The target is ribosome-binding factor A from Candidatus Coatesbacteria.

Target sequence: MTEEDALRIRKIESLIQDEVSMILETKISDEKIGMVTITRVKMTKDLKFANVYFTALGSEEERESSLKALTRASSRIQRFLGDNIRLKYTPVLRFFRDKGAESGFRVINILNDLRRKGRL

Starting minibinder: MLTEIQKKILEFLYEKLGKVLDFINNTFEEYKREIKKNPGSLELKRKYGRPISKAFFESIHLWKLIQAIQ

This is the structural model for those sequences.
């Protein structure tokens, strides 16, 4: 893979991240998705799939509910994505929880609470 | 070993991080109250979701800066 190809793919991944975020805010009214943030997108080598990573606010149960709801809506989100972007083939969307971002966010909240209570 | 300047920068970054986290938590709590009144509202999702997402990315950015100094 050339540097030029890698740059093009990263631009596509960024475009998909922005467009999926917009679609979730404007087109998908399923309340079980909850409050989610799309954190990154990674295309598969064959460019047929876009792995879409997200974080969700709430409990562990609510975060799993968000994953299930996003997965149920994936075909509809893909359809809106195809209308908004002009790729030859619109990739199939697969949703994953961003466990790294979840863990990072949890740590900074714990540390902030401890600092405010004077325990750090 | 942290310098005096680094300690002052860390204090600033932690204070700003705390305010960003408070904003996320308070805004999410307000969203939860409002969405009960109008379940499925895309307007409420946009009104609260965009600020929360921006603040989430800001919190991660601040944390990376803090980690880079510590």
């Amino acid at each position: 893979m050339t540097e030029e190809d890698a740059l093009r793919i990263r631009k596509i991944e960024s475009l998909i991240q922005d467009e999926v975020s917009m679609i979730l805010e404007t087109k998908i009214s399923d309340e079980k998705i909850g409050m989610v943030t799309i954190t990154r997108v990674k295309m598969t080598k064959d460019l047929k799939f876009a792995n879409v990573y997200f974080t969700a606010l709430g409990s562990e149960e609510e975060r799993e509910s968000s994953l299930k709801a996003l997965t149920r809506a994936s075909s509809r989100i893909q359809r809106f994505l195809g209308d908004n972007i002009r790729l030859k083939y619109t990739p199939v969307l697969r949703f994953f929880r961003d466990k790294g971002a979840e863990s990072g966010f949890r740590v900074i909240n714990i540390l902030n609470d401890l600092r405010r209570k004077g325990r750090l | 070993m942290l310098t005096e300047i680094q300690k002052k920068i860390l204090e600033f970054l932690y204070e700003k991080l705390g305010k960003v986290l408070d904003f996320i938590n308070n805004t999410f709590e307000e969203y939860k109250r409002e969405i009960k009144k109008n379940p499925g509202s895309l307007e409420l999702k946009r009104k609260y979701g965009r600020p929360i997402s921006k603040a989430f990315f800001e919190s991660i950015h601040l944390w990376k800066l803090i980690q880079a100094i510590q």

All structures and effects on binding described here are computed predictions, not measurements.

## Arg46 and Ser53

What happens with methionine in place of Arg46 and leucine in place of Ser53, on the binder's second helix? The mutant is predicted to bind far worse. Met46 shifts from the target's Glu25 to Thr26, while Leu53 still touches target Thr37 but lacks serine's hydroxyl to hydrogen-bond with it. The first helix also loses contacts. The starting design remains the parent sequence.

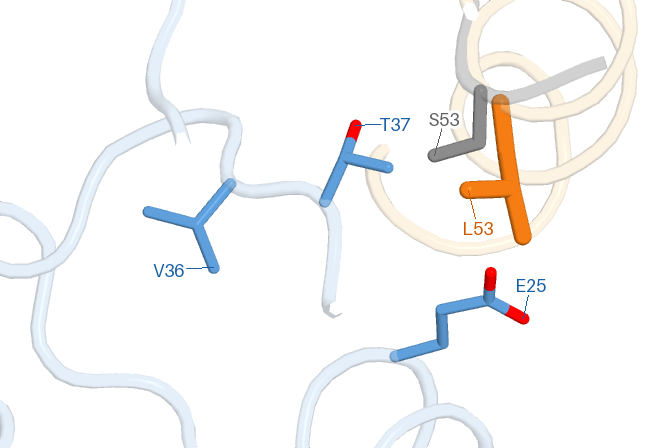
Leucine in place of Ser53 near target Thr37, with the old side chain gray, the new one orange and target residues blue. The close-ups each come from a single predicted structure, whose polar contacts are dashed; the text goes by what most predictions agree on, which may be fewer bonds.

## Phe28 and Leu42

How about methionine in place of Phe28 and phenylalanine in place of Leu42? The modelled interface deteriorates sharply, and both edits are dropped. Met28 keeps the ring's contacts with target Met35 and Leu57, and Phe42 adds target Ile28 to leucine's partners, Glu25, Thr26, Lys27 and Ser29. These contacts do not explain the decline.

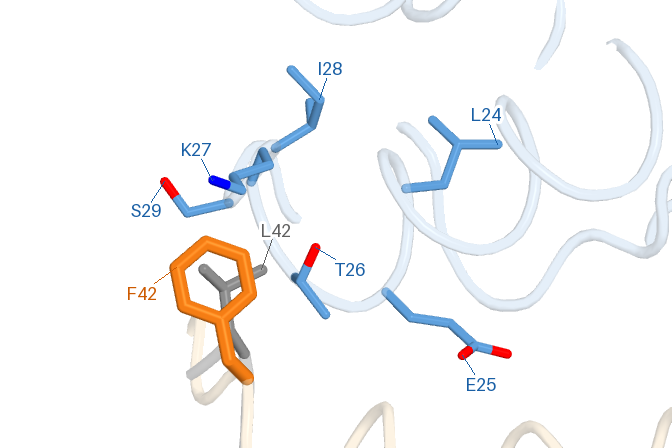
Phenylalanine in place of Leu42, beside target residues Leu24 to Ser29.

## Leu42 and Tyr48

What do glutamine in place of Leu42 and tryptophan in place of Tyr48 do? The mutant comes out far behind in the prediction. Gln42 leaves target Glu25 and hydrogen-bonds to the backbone of Thr26 and Lys27, while Trp48, like tyrosine, only grazes target Met35. The new bonds may not repay the cost of burying a polar amide.

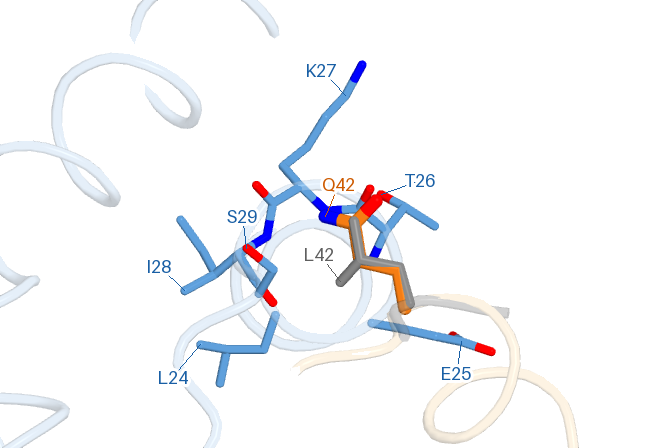
Glutamine in place of Leu42, near target Thr26 and Lys27.

## Gly18 and Lys45

How does the binder fare with leucine in place of Gly18 and phenylalanine in place of Lys45? It underperforms badly in silico. In the parent sequence, Gly18's backbone hydrogen-bonds to target Arg116, and Lys45 to the backbone of target Ile28. The mutant cannot be placed reliably, so crowding at 18 or a lost donor at 45 are only guesses.

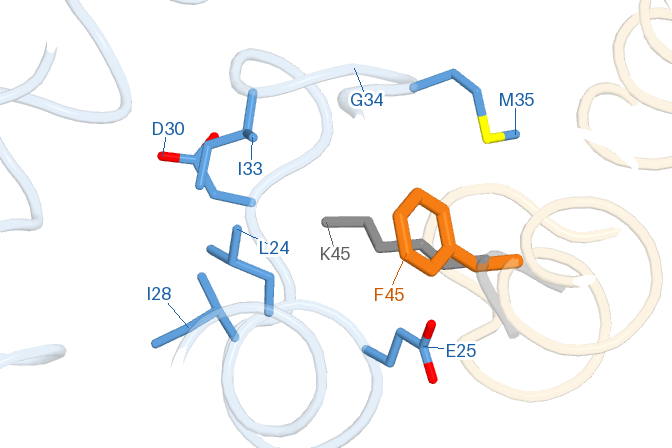
Phenylalanine in place of Lys45, near target Ile28 and Asp30.

## Lys45 and Ser53

What about serine in place of Lys45 with leucine in place of Ser53? This pair is far inferior by the score, and its position on the target is uncertain. Serine may be too short to reach target Ile28 as lysine does, and leucine again removes the hydroxyl that bonds to target Thr37.

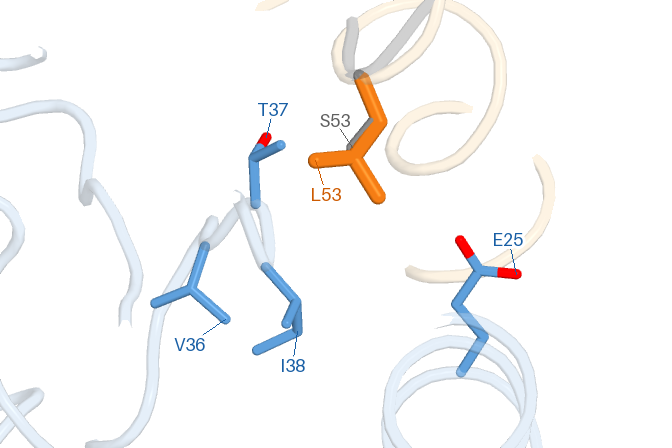
Leucine in place of Ser53 near target Thr37, with the mutant laid onto the parent sequence's pose.

## Ile24 and Lys45

What follows from alanine in place of Ile24 and glutamine in place of Lys45? Predicted binding is much worse, and no dependable arrangement emerges. Alanine presumably cannot fill Ile24's space against target Leu57 and Phe105, and glutamine lacks lysine's charge and reach. Every Lys45 replacement has left the pose uncertain, though always alongside another edit.

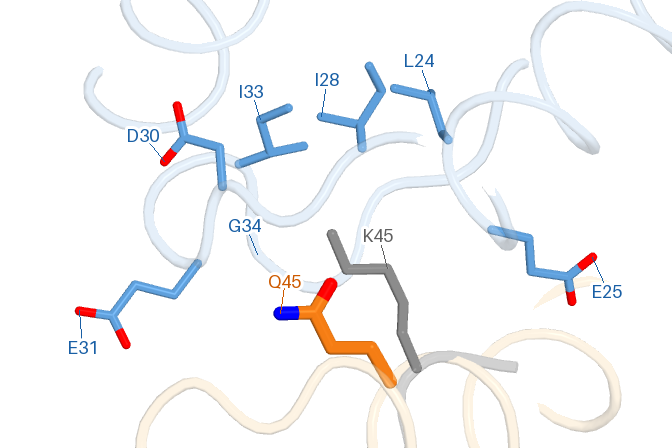
Glutamine in place of Lys45, near target Ile28 and Asp30.

## Leu42 and Arg50

Where do tyrosine in place of Leu42 and threonine in place of Arg50 leave the design? It comes out behind in the prediction. Tyr42 gains a hydrogen bond to the backbone of target Lys27 but leaves Glu25. Short, neutral Thr50 gives up arginine's salt bridge to that same glutamate, a plausible cost. The parent sequence stays unchanged.

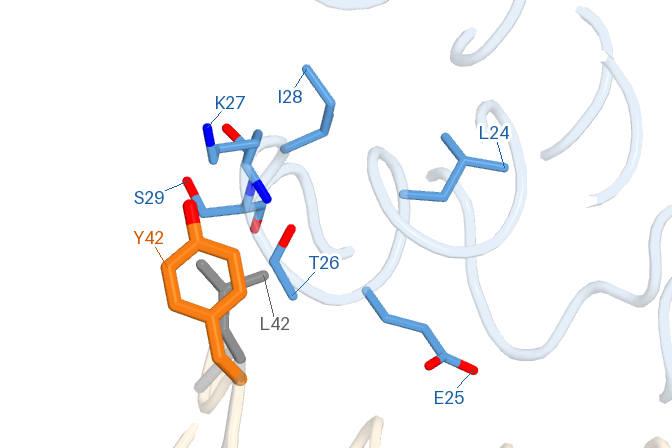
Tyrosine in place of Leu42, near target Thr26 to Ser29.

## Tyr14 and Leu21

What comes of leucine in place of Tyr14 and alanine in place of Leu21, on the first helix? The modelled interface improves, and this mutant becomes the parent sequence. Leu14 only brushes target Arg115, where tyrosine packed, and Ala21 largely gives up leucine's contacts with target Phe105, Ile108, Asn109 and Asn112. However, the binder's Asp22 and Gly18 backbone now hydrogen-bond to Asn112, and its Phe56 reaches target Ala101. Smaller side chains may let the helices settle together, though neither edit is tested alone.

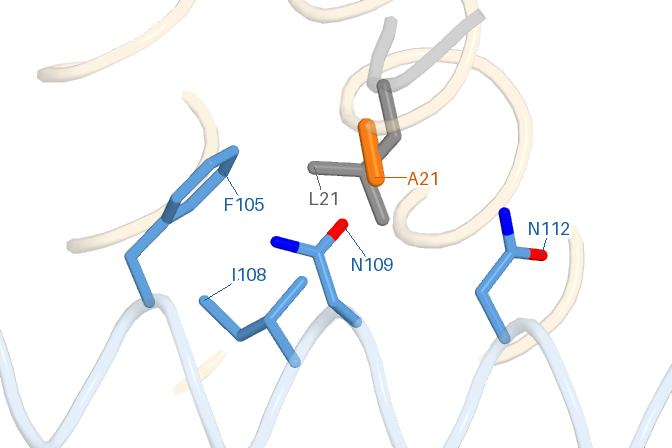
Alanine in place of Leu21, facing target Phe105, Ile108, Asn109 and Asn112.

## Glu15 and Asp22

What is the effect of tryptophan in place of Glu15 and lysine in place of Asp22? The mutant is predicted to bind far worse. The binder's Glu15 and Asp22 formed salt bridges with target Arg115 and Arg116, respectively. Both vanish, as do the hydrogen bonds to target Asn112, and Trp15 finds no stable partner. This positively charged patch probably prefers acidic neighbours.

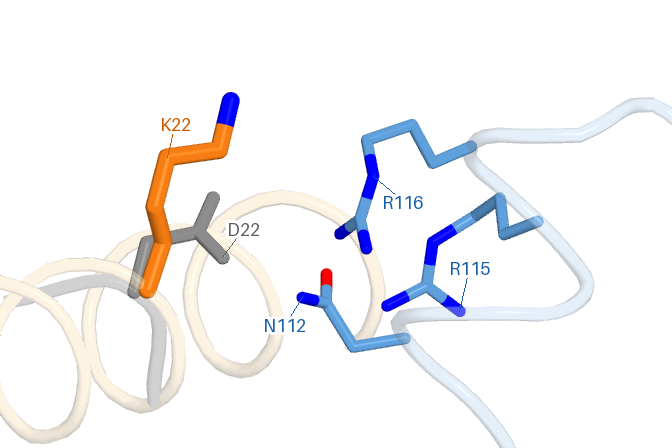
Lysine in place of Asp22, near target Asn112, Arg115 and Arg116.

## Ile24 and Ser53

How do phenylalanine in place of Ile24 and threonine in place of Ser53 compare with the parent sequence? They are far inferior by the score. Thr53 preserves serine's bond to target Thr37, but Phe24 moves from target Leu57 and Phe105 to Ile108. The binder's Leu17 loses Ile108, and the bonds to target Asn112 disappear, suggesting that the bulky ring displaces the first helix.

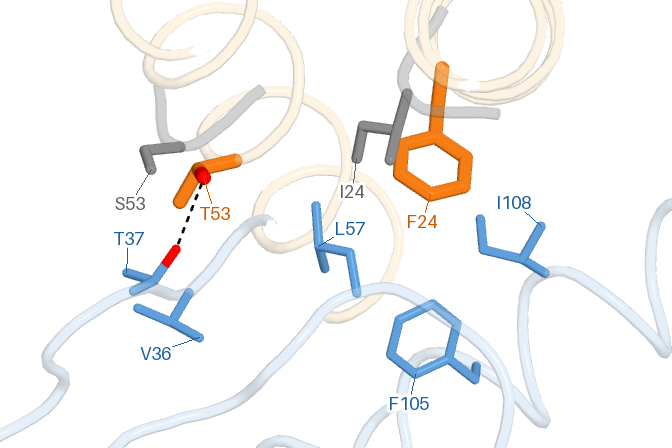
Phenylalanine in place of Ile24 and threonine in place of Ser53, with target Thr37, Leu57, Phe105 and Ile108.

## Asp22 and Leu42

What if lysine in place of Asp22 accompanies valine in place of Leu42? The modelled interface deteriorates greatly. Lys22 again forfeits the bonds to target Asn112 and Arg116, and the shorter Val42 retains only target Ser29. The binder's Lys45 also loses its bond to target Ile28, so both ends of the interface appear to loosen.

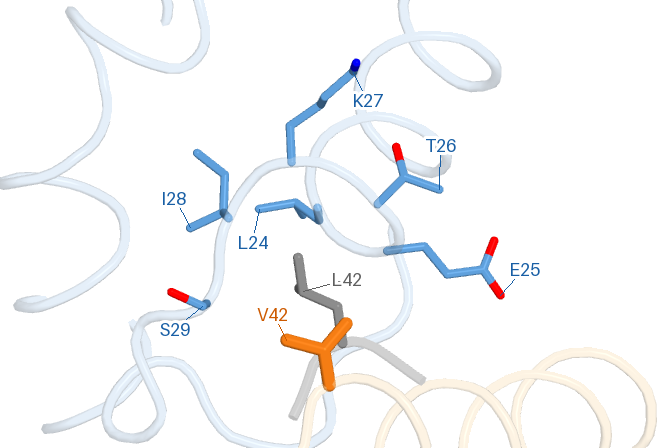
Valine in place of Leu42, beside target residues Leu24 to Ser29.

## Leu17 and Ile60

What happens with methionine in place of Leu17 and methionine in place of Ile60? The mutant outperforms the parent sequence in silico and takes over that role. Met17 keeps target Ile108 and adds Leu111, while Met60 rests against target Phe105, where isoleucine had no lasting contact. Long, flexible side chains seem to suit this hydrophobic helix face, although their separate contributions are unknown.

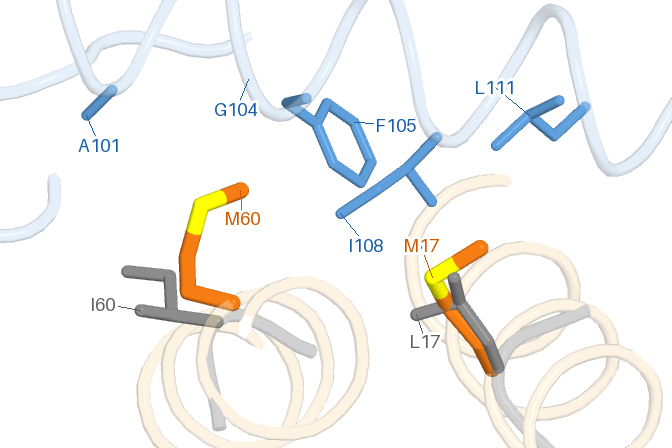
Methionine in place of both Leu17 and Ile60, near target Phe105, Ile108 and Leu111.

## Glu11 and Ile24

What about aspartate in place of Glu11 and valine in place of Ile24? This mutant is predicted to bind worse. Neither acid at 11 consistently touches the target, and Val24 still meets target Leu57 and Phe105. The contacts offer no explanation, though valine may fill the space less snugly.

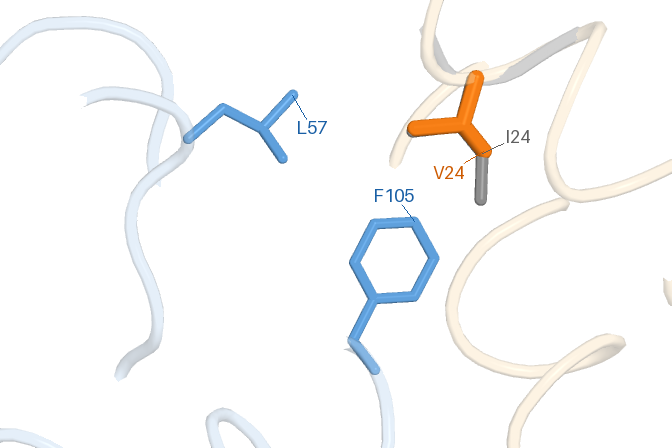
Valine in place of Ile24, against target Leu57 and Phe105.

## Ile24 and Phe28

How does valine in place of Ile24 fare with histidine in place of Phe28? The pair comes out behind in the prediction. Val24 keeps its partners, and His28 holds target Met35 and Leu57 but loses Gly58. The binder's Met60 also slips off target Phe105. A smaller, more polar ring may suit these hydrophobic loop residues less well.

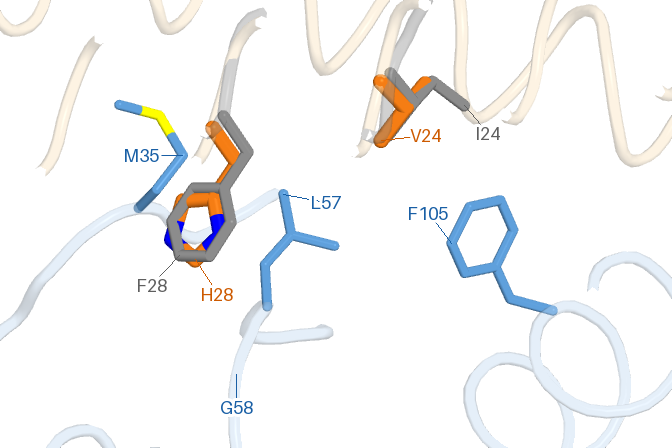
Histidine in place of Phe28 and valine in place of Ile24, with target Met35, Leu57, Gly58 and Phe105.

## Leu42 and Gly49

What do glutamate in place of Leu42 and asparagine in place of Gly49 bring? The result is inferior by the score. Asn49 packs against target Met35, which glycine hardly reached, and hydrogen-bonds to the backbone of Val36. But Glu42 retains only target Ser29, perhaps repelled by nearby acidic residues, and the binder's Arg50 stops packing against target Glu25.

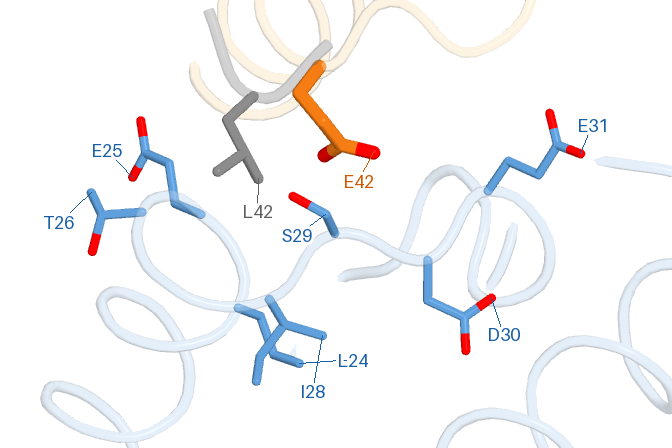
Glutamate in place of Leu42, near target Glu25, Ser29 and Asp30.

## Arg46 and Phe57

What results from glutamate in place of Arg46 and asparagine in place of Phe57? Predicted binding is about the same, so the parent sequence stays. Glu46 trades packing against target Glu25 for a backbone-to-backbone hydrogen bond and touches Thr26. Asn57 swaps the ring's contacts with target Thr37 and Thr39 for a bond to the backbone of Ile38. Gains and losses may simply cancel.

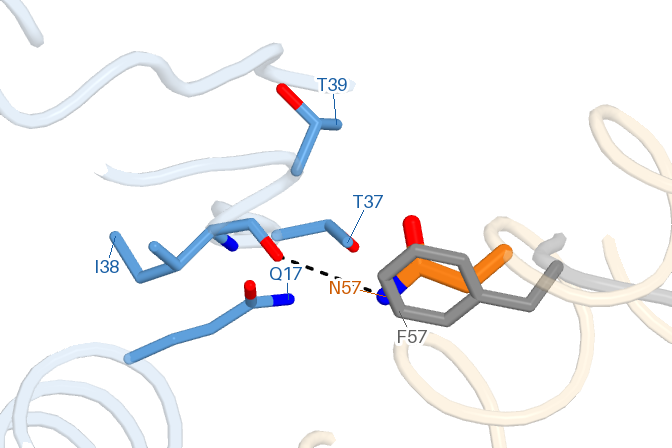
Asparagine in place of Phe57, near target Thr37, Ile38 and Thr39.

## What the target wants

The best design carries Leu14, Met17, Ala21 and Met60. It is predicted to bind far better than the start, with a confidently modelled interface.

Final sequence: MLTEIQKKILEFLLEKMGKVADFINNTFEEYKREIKKNPGSLELKRKYGRPISKAFFESMHLWKLIQAIQ

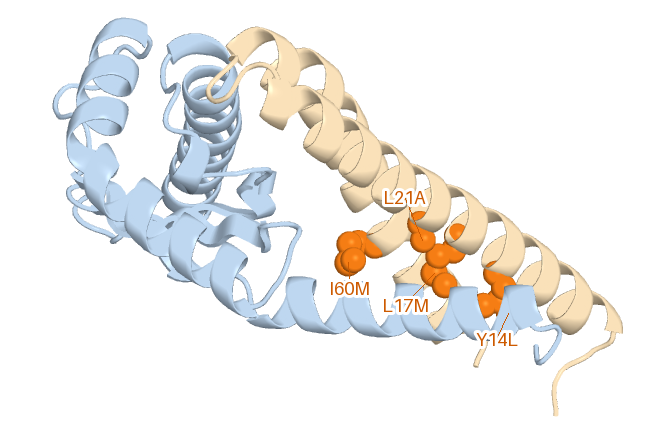
The final complex, with the target pale blue, the binder pale orange and side chains that differ from the start as orange spheres.

The predictions favor hydrophobic side chains, Met17, Met60, Phe56 and Trp63, against the target helix bearing Phe105, Ile108 and Leu111, together with reduced bulk at binder positions 14 and 21. Ile24 and Phe28 suit the surface around target Leu57, and Leu42 suits the stretch from Glu25 to Ser29.

Among polar contacts, they favor Gly18 and acidic Asp22 facing target Asn112 and Arg116, Lys45 reaching the backbone of the Ile28 to Asp30 loop, Arg50 pairing with Glu25, and Ser53 bonding to Thr37. Binder positions 46 and 57 look more tolerant, at least when changed together.

The changes to avoid appear to be a positive charge at 22, resizing Ile24, and replacing Leu42, Lys45 or Ser53. Because every edit came paired with another, these preferences remain inferences.